# Fitting a minibinder to a CoA-binding domain-containing protein

A protein surface rich in charged side chains is an awkward one to bind. Water already satisfies those groups, and a partner that displaces it must offer well-placed hydrogen bonds, opposite charges or nonpolar packing in exchange. The site considered here, on a CoA-binding domain-containing protein, poses this problem with a mixture of acidic, basic and nonpolar residues spread over helices and loops.

Target sequence: MDKLKEILENSTRVAVVGLSPKPERPSNDVARYLMQQGYDIIPVNPGHQEILGKVCYPDLKEIPGPVDVVEIFRRSEAVMPIVEDAIAIGAKYIWMQEGVFNAEAAVLAEQHGIPVVMDQCMKAVHFRLRAKGEI

Starting minibinder, with three helices and 79 residues: NNYREFYMDAEEFIREAREEYNEFTREQLIVYLNFLLEWLKEVLERPDEDAAFHVRQMLKTLIKIMVIFAVLKRMEAEQ

Folding the sequences together gives this model.
Amino acid sequence: MDKLKEILENSTRVAVVGLSPKPERPSNDVARYLMQQGYDIIPVNPGHQEILGKVCYPDLKEIPGPVDVVEIFRRSEAVMPIVEDAIAIGAKYIWMQEGVFNAEAAVLAEQHGIPVVMDQCMKAVHFRLRAKGEI
Amino acid sequence: NNYREFYMDAEEFIREAREEYNEFTREQLIVYLNFLLEWLKEVLERPDEDAAFHVRQMLKTLIKIMVIFAVLKRMEAEQ
């Protein structure tokens, strides 16, 4: 619990890997919520130039400037290369969205000093902590 | 195997949810319940692009809602 609060309070720039431009997709819904809450959302999705009015990058390594959270909306089997890239760019935290779980990738990130959240919805956690008065 | 791991963790998930929700006031818990009810509606209306993902998300949300109702019912009985 304290880890989740720490991440949400100490972060501004959130790279969202697998952010869809379709408003009905979970990645889009979560990104819109986080934007409303004041986070700077950085879409990462090959084949798109812009999502939610933000410049969209084909991969993490192309993002200019620091990234606080790498939020991952990809199948669990595809997570390891993303975590390797997050390590390479010096991301502060990694957040695997609800339904995304890769223990091997999490161990690798933790070994490089990057705390990992797995299988949790960043929107739902944020709302819960606000409702409880903790953020 | 995500299904096996999910099943093995369910009792812990319920226990952790109950412990946390008991720390809320009744009013805070109602605010969160309303959010989860709306969230459940959104999940149920989404296109099925990955059935296992949608089922897990739906089940987790339903469990949270049910645990909240149990906590609220207990609070009401204590008055």

All structures are computed, and the effects on binding are estimates drawn from them, with no experimental test. Each step mutates the baseline, the best design up to that point. The first baseline is the starting design, which the modeling cannot place on the target with confidence.

## Step 1: p.Arg4Glu

Binder Arg4, in the N-terminal loop, has no assignable contacts and becomes glutamate. The p.Arg4Glu variant is predicted to bind about as well as the baseline. Its placement is equally uncertain, so reversing this charge appears to matter little, and the baseline stands.

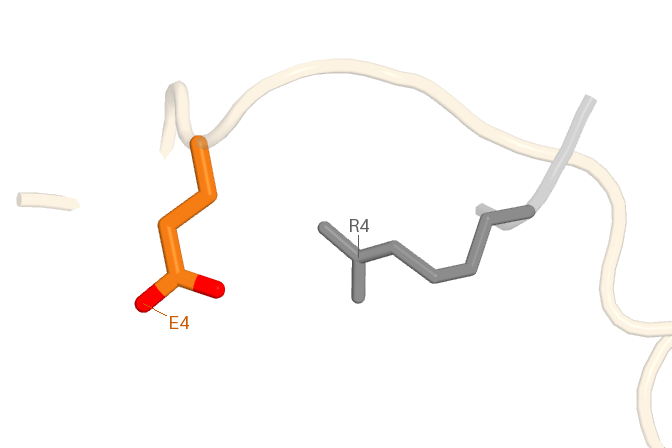
Close-up of p.Arg4Glu with no target residue near enough to draw; in the close-ups, old side chains are gray, new ones orange and target residues blue. These views use one predicted model apiece and draw its polar contacts as dashes; some don't hold up in repeat predictions, and the text doesn't count them.

## Step 2: p.Glu20Asp and p.Glu23Leu

Two glutamates of binder helix 1, neither with a known partner, change together: one is shortened and the other made nonpolar. With this pair, modeled binding comes out weaker than for the baseline. No reliable pose emerges, and this step alone cannot divide the loss between the mutations. Both are dropped.

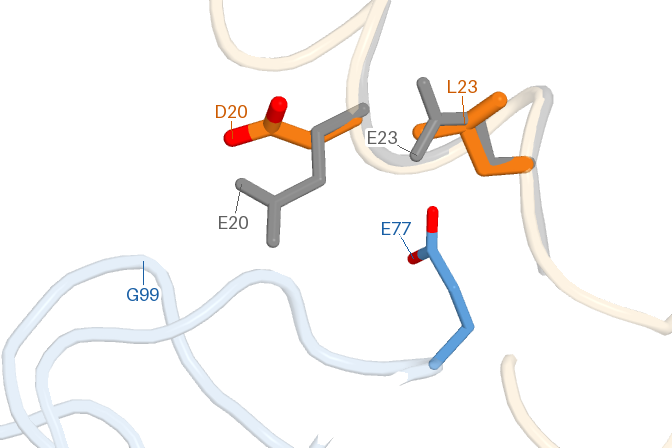
The p.Glu20Asp and p.Glu23Leu mutations, shown with target Glu77 and Gly99.

## Step 3: p.Glu20Leu and p.Arg46Gly

Binder Glu20 becomes leucine, and Arg46, in the loop after helix 2, becomes glycine; neither has established contacts. As a result, predicted affinity is lost. The variant gives up two charges and probably gains loop flexibility, but without a dependable complex the cause stays open. The baseline is retained.

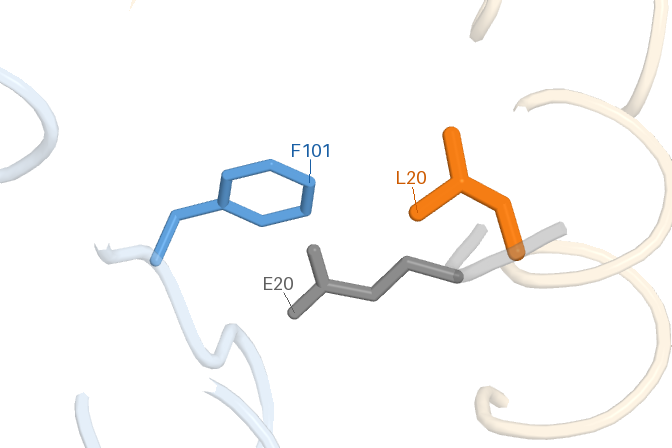
Position 20 in p.Glu20Leu, shown with target Phe101.

## Step 4: p.Glu23Leu

The leucine at binder position 23 now comes alone, replacing a glutamate whose partners are undefined. The computed affinity conferred by p.Glu23Leu trails that of the baseline, and it is discarded. There are still no trustworthy contacts to explain why, but this mutation could account for some or all of the loss in step 2.

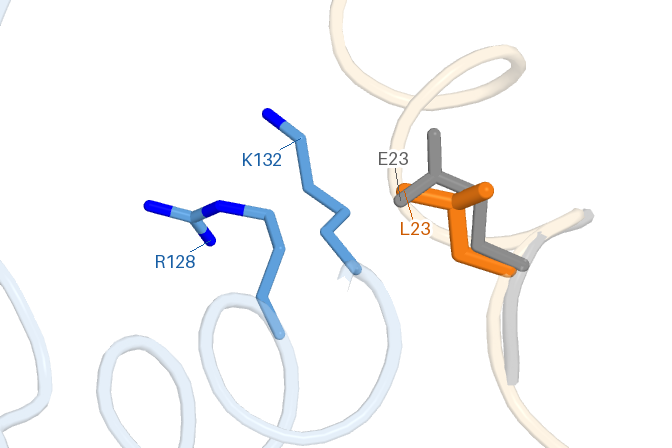
The p.Glu23Leu mutation, shown with target Arg128 and Lys132.

## Step 5: p.Tyr21His

Binder Tyr21, in helix 1 and without an identified target contact, gives way to the smaller, more polar ring of histidine. The predicted effect on binding is unfavorable. The complex remains ill defined, offering no structural explanation, and tyrosine stays.

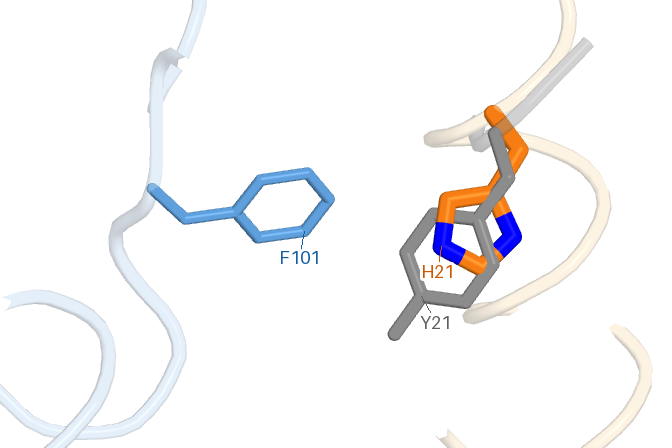
The p.Tyr21His mutation, shown with target Phe101.

## Step 6: p.Val31Met

In binder helix 2, the short, branched Val31, whose target neighbors are unknown, becomes a long, flexible methionine. With p.Val31Met, the binder ends up binding worse in the model. Extra nonpolar reach does not settle it onto the target, and the reason for the loss is unclear. Valine is kept.

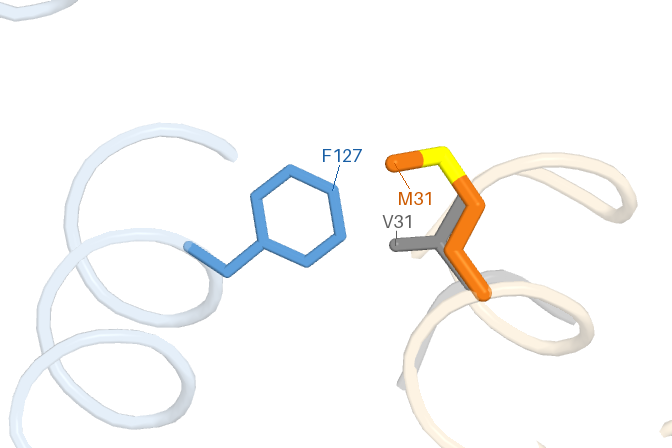
The p.Val31Met mutation, shown with target Phe127.

## Step 7: p.Glu20Gln

Binder Glu20, still without a defined partner, trades its carboxylate for a neutral amide of similar size. The p.Glu20Gln variant is expected to bind less avidly than the baseline and is set aside. Since shape hardly changes, the charge may be useful, although no credible pose shows how.

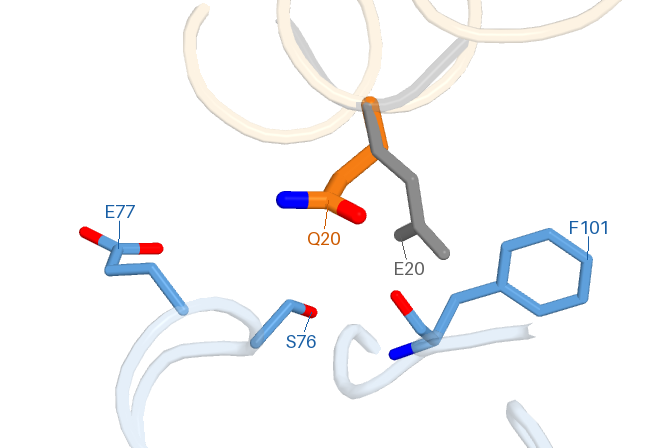
The p.Glu20Gln mutation, shown with target Ser76, Glu77 and Phe101.

## Step 8: p.Glu20Arg and p.Phe53Lys

Basic residues replace binder Glu20 and the helix 3 residue Phe53, neither of which can be assigned contacts. With these mutations, predicted binding comes out weaker than for the baseline. The binder again lacks a settled position, and the charge reversal cannot be separated from the loss of the ring. Neither is adopted.

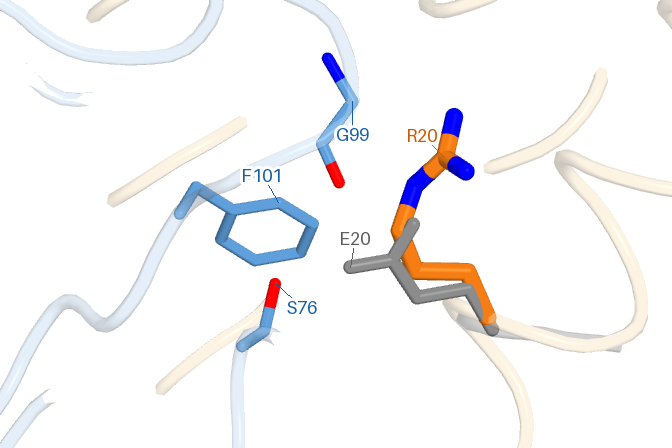
Position 20 in p.Glu20Arg, shown with target Ser76, Gly99 and Phe101.

## Step 9: p.Glu42Asp and p.Arg46Phe

Binder Glu42 in helix 2 is shortened, and loop residue Arg46 becomes aromatic; the partners of both are undetermined. The pair costs computed affinity toward the target. No convincing interface forms from which to read a cause, and the starting design remains the baseline.

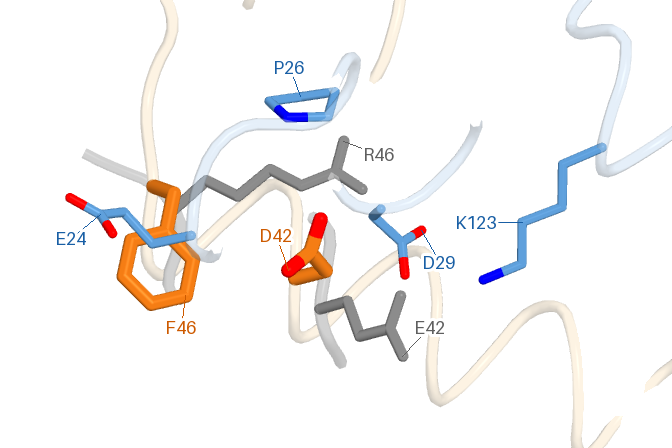
The p.Glu42Asp and p.Arg46Phe mutations, shown with target Glu24, Pro26, Asp29 and Lys123.

## Step 10: p.Trp39Tyr

Binder Trp39, a bulky residue of helix 2 with no assignable contacts, becomes tyrosine. The predicted affinity conferred by p.Trp39Tyr far exceeds that of the baseline.

The binder now takes up a defined pose, in which Tyr39 forms a hydrogen bond with target Glu98. Both side chains are aromatic and can donate a hydrogen bond, but tryptophan does so from the edge of a broad double ring, and tyrosine from the tip of a narrow one. The likely explanation is that tyrosine reaches the acid while leaving room for the surrounding surfaces to meet. This variant becomes the baseline.

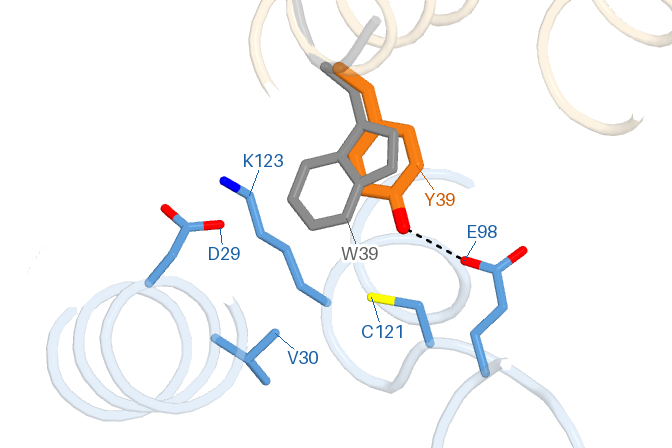
The p.Trp39Tyr mutation, shown with target Asp29, Val30, Glu98, Cys121 and Lys123.

## Step 11: p.Phe6Tyr and p.Phe53Leu

Binder Phe6, in the N-terminal loop, has no persistent target contact and gains a hydroxyl group. Phe53 in helix 3, which rests against target Glu98 and Gly99, shrinks to leucine. The modeled effect of the pair on binding is favorable.

Tyr6 now lies against target Phe101 and Asp119, while Leu53 touches only Gly99. Elsewhere, binder Gln57 loses a hydrogen bond to target Glu98. The new packing may outweigh these losses, or leucine may sit more comfortably against the target loop; neither mutation can be credited alone. Both enter the baseline.

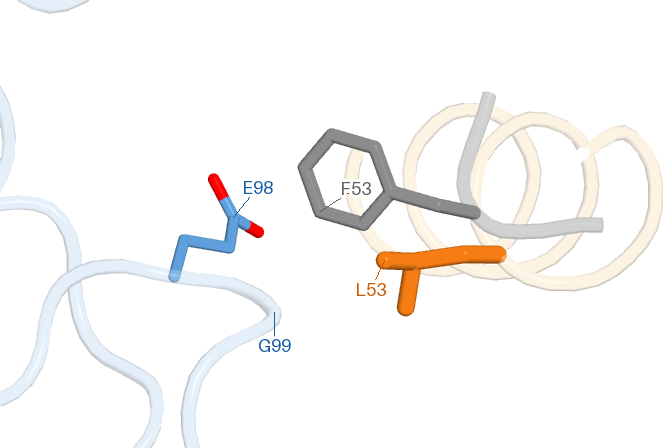
Position 53 in p.Phe53Leu, shown with target Glu98 and Gly99.

## Step 12: p.Asp48Val

Binder Asp48, in the loop between helices 2 and 3, has no lasting contact with the target and becomes a nonpolar valine. With p.Asp48Val, the binder ends up binding better in the prediction.

Val48 makes no stable contact either. However, binder Gln57 regains its hydrogen bond to target Glu98, and binder Tyr6 loses its packing against target Asp119. The effect therefore seems indirect, perhaps a change in the loop that adjusts how helix 3 meets the target. The mutation is carried forward.

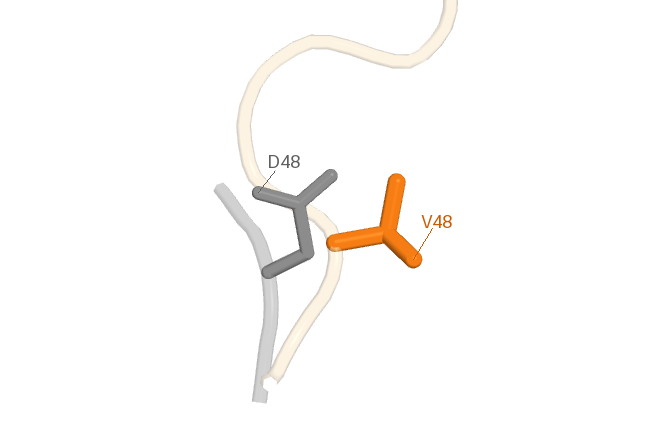
The p.Asp48Val mutation, with no target residue close enough to be drawn.

## Step 13: p.Glu20Gln

In the present baseline, binder Glu20 packs against target Arg128 and forms salt bridges with both Arg128 and Lys132. It is again changed to glutamine. This variant is predicted to bind far less avidly than the baseline.

The defined pose disappears. An amide can still form hydrogen bonds, but it cannot offset the charge of two neighboring cations, so the salt bridges are probably what matters. That reading is compatible with the earlier losses at this position, though those arose without a reliable pose and mostly alongside other mutations. Glu20 is retained.

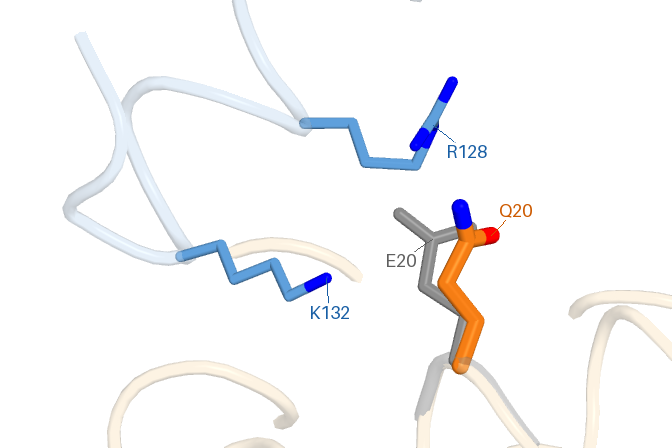
The p.Glu20Gln mutation, shown with target Arg128 and Lys132.

## Step 14: p.Glu20Gln and p.Asn22Glu

Binder Glu20, the partner of target Arg128 and Lys132, is neutralized while Asn22, a helix 1 residue with no regular target contact, becomes acidic. With this pair, computed binding comes out much weaker than for the baseline.

The pose is lost even though net charge is preserved. Two positions along a helix turn a side chain roughly to the opposite face, so Glu22 is probably badly placed to stand in for Glu20. The baseline is unchanged.

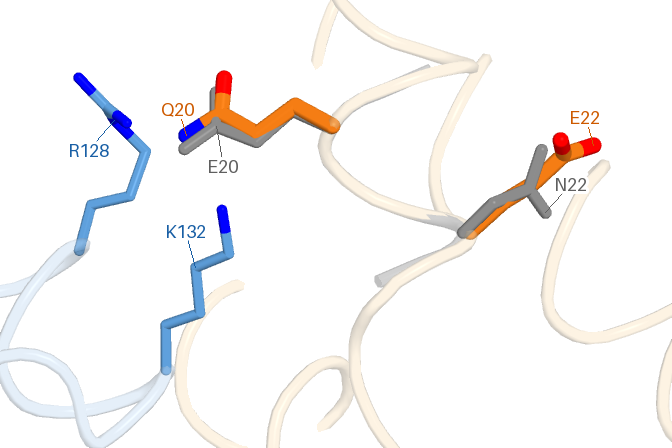
The p.Glu20Gln and p.Asn22Glu mutations, shown with target Arg128 and Lys132.

## Step 15: p.Glu5Lys

Binder Glu5, in the N-terminal loop, has no consistent partner on the target and becomes lysine. As a result, predicted affinity is neither appreciably gained nor lost. Lys5 also stays clear of the target, which plausibly explains the indifference to charge, as at position 4. The mutation is not taken up.

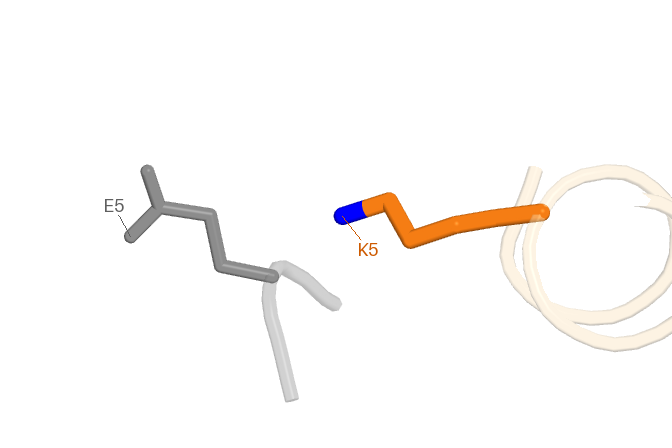
The p.Glu5Lys mutation, with no target residue within drawing range.

## Step 16: p.Ala17Val and p.Glu20Gln

Binder Ala17, which makes no sustained target contact, grows to valine one helical turn from Glu20. Glu20, paired with target Arg128 and Lys132, becomes glutamine. The modeled affinity of this variant trails that of the baseline by a wide margin. It has no dependable pose, and since p.Glu20Gln alone does the same, the valine shows only that it does not compensate. Both are dropped.

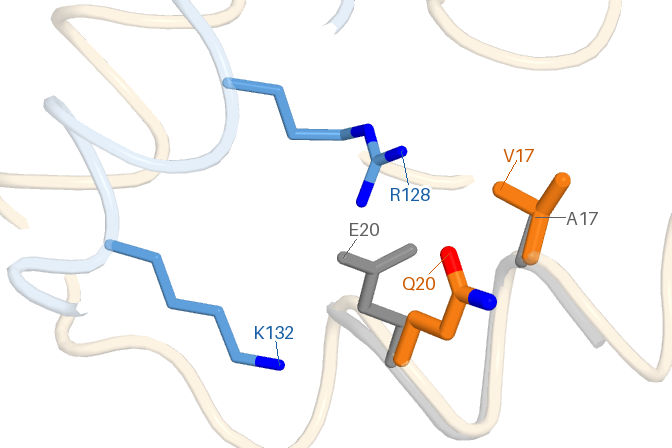
The p.Ala17Val and p.Glu20Gln mutations, shown with target Arg128 and Lys132.

## Step 17: p.Glu20Gln and p.Phe69Lys

Glutamine replaces binder Glu20, which bridges target Arg128 and Lys132, and lysine replaces Phe69, a helix 3 residue with no steady hold on the target. The predicted effect on binding is strongly unfavorable. The binder can no longer be placed reliably. The missing carboxylate would suffice to explain this, leaving the effect of Lys69 unknown, and the baseline holds.

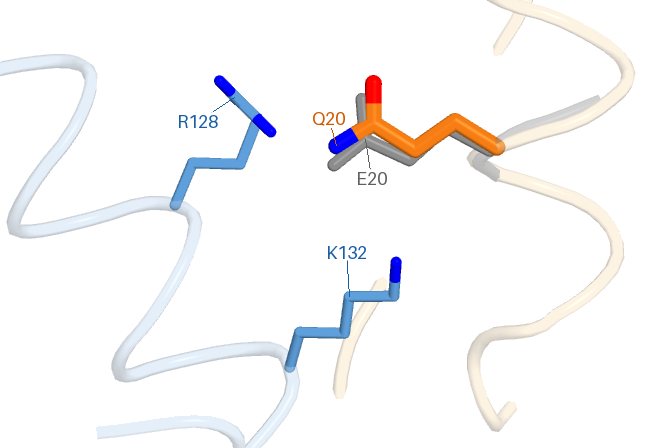
Position 20 in p.Glu20Gln, shown with target Arg128 and Lys132.

## Step 18: p.Phe35Arg

Binder Phe35 in helix 2 packs against target Lys123, Ala124 and Phe127, and is changed to arginine. With p.Phe35Arg, the binder ends up binding far worse in the model.

No well-defined complex survives. A lysine's hydrocarbon stem, an alanine and a phenyl ring together offer a largely nonpolar surface, which a flexible, charged side chain probably covers poorly. Repulsion from target Lys123 may add to the cost. Phenylalanine stays.

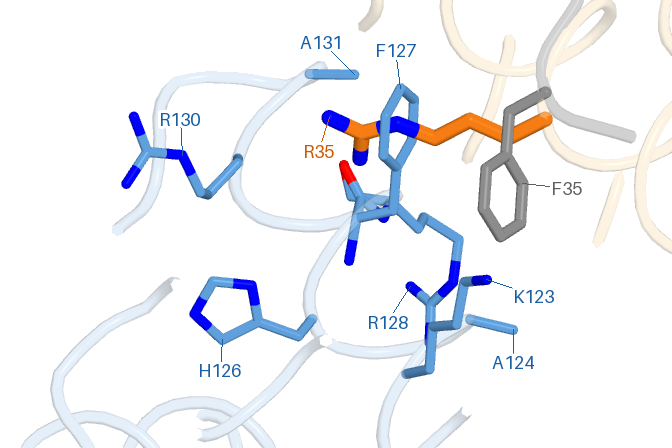
The p.Phe35Arg mutation, shown with target residues including Lys123, Ala124, Phe127 and Arg128.

## Step 19: p.Phe35Ile

The same binder ring, resting on target Lys123, Ala124 and Phe127, is replaced by isoleucine. The p.Phe35Ile variant is expected to bind much less avidly than the baseline.

The pose is lost here too, although no charge is introduced. Taken with the arginine result, this suggests that the patch needs the breadth and flatness of the ring, which a shorter, branched hydrocarbon cannot supply. The mutation is discarded.

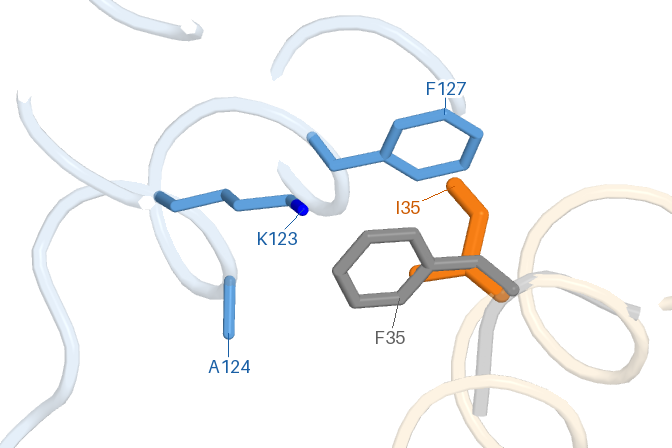
The p.Phe35Ile mutation, shown with target Lys123, Ala124 and Phe127.

## The resulting design

The best design overall is the baseline established in step 12, carrying p.Phe6Tyr, p.Trp39Tyr, p.Asp48Val and p.Phe53Leu. It is predicted to bind far better than the starting design, through a confidently modeled interface.

Final sequence: NNYREYYMDAEEFIREAREEYNEFTREQLIVYLNFLLEYLKEVLERPVEDAALHVRQMLKTLIKIMVIFAVLKRMEAEQ

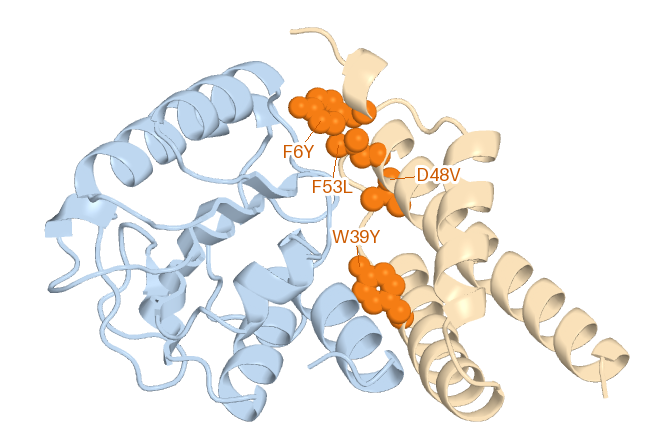
The whole final complex, with the target pale blue, the binder pale orange and the side chains that differ from the start as orange spheres.

## What this target asks of a binder

The predictions favor three features most clearly. Binder position 20 needs an acid, here glutamate, placed to meet target Arg128 and Lys132. Position 35 needs a broad nonpolar ring, here phenylalanine, against target Lys123, Ala124 and Phe127. Position 39 is best served, of the two residues compared, by tyrosine, which hydrogen-bonds to target Glu98 and packs against Cys121.

Other modeled contacts surround these, most of them not probed individually. Along the target helix, binder Val31 meets Phe127, binder Tyr32 meets Arg128, and binder Phe24 and Gln28 cover Ala131 and Lys132. Binder Glu23 adds a salt bridge to Lys132. The target's acidic loops call for donors and cations: binder Gln57 engages Glu98, and binder Arg56 and Lys60 pair with Asp119. From the binder's loop, Arg46 rests on target Pro26 and Glu49 pairs with target Arg25. The match is imperfect, as binder Glu23 and Glu42 lie near the like charges of target Glu134 and Asp29, respectively.

The predictions argue against neutralizing position 20, moving its charge to position 22, or putting arginine or isoleucine at position 35. With less certainty, since no pose was defined at the time, they also disfavor histidine at 21, leucine at 23 and methionine at 31. Charge reversals at positions 4 and 5 appear to achieve little, whereas valine at 48 is favored without touching the target. Above all, the modeled site rewards charges placed directly opposite their partners and aromatic rings sized to the surface they cover.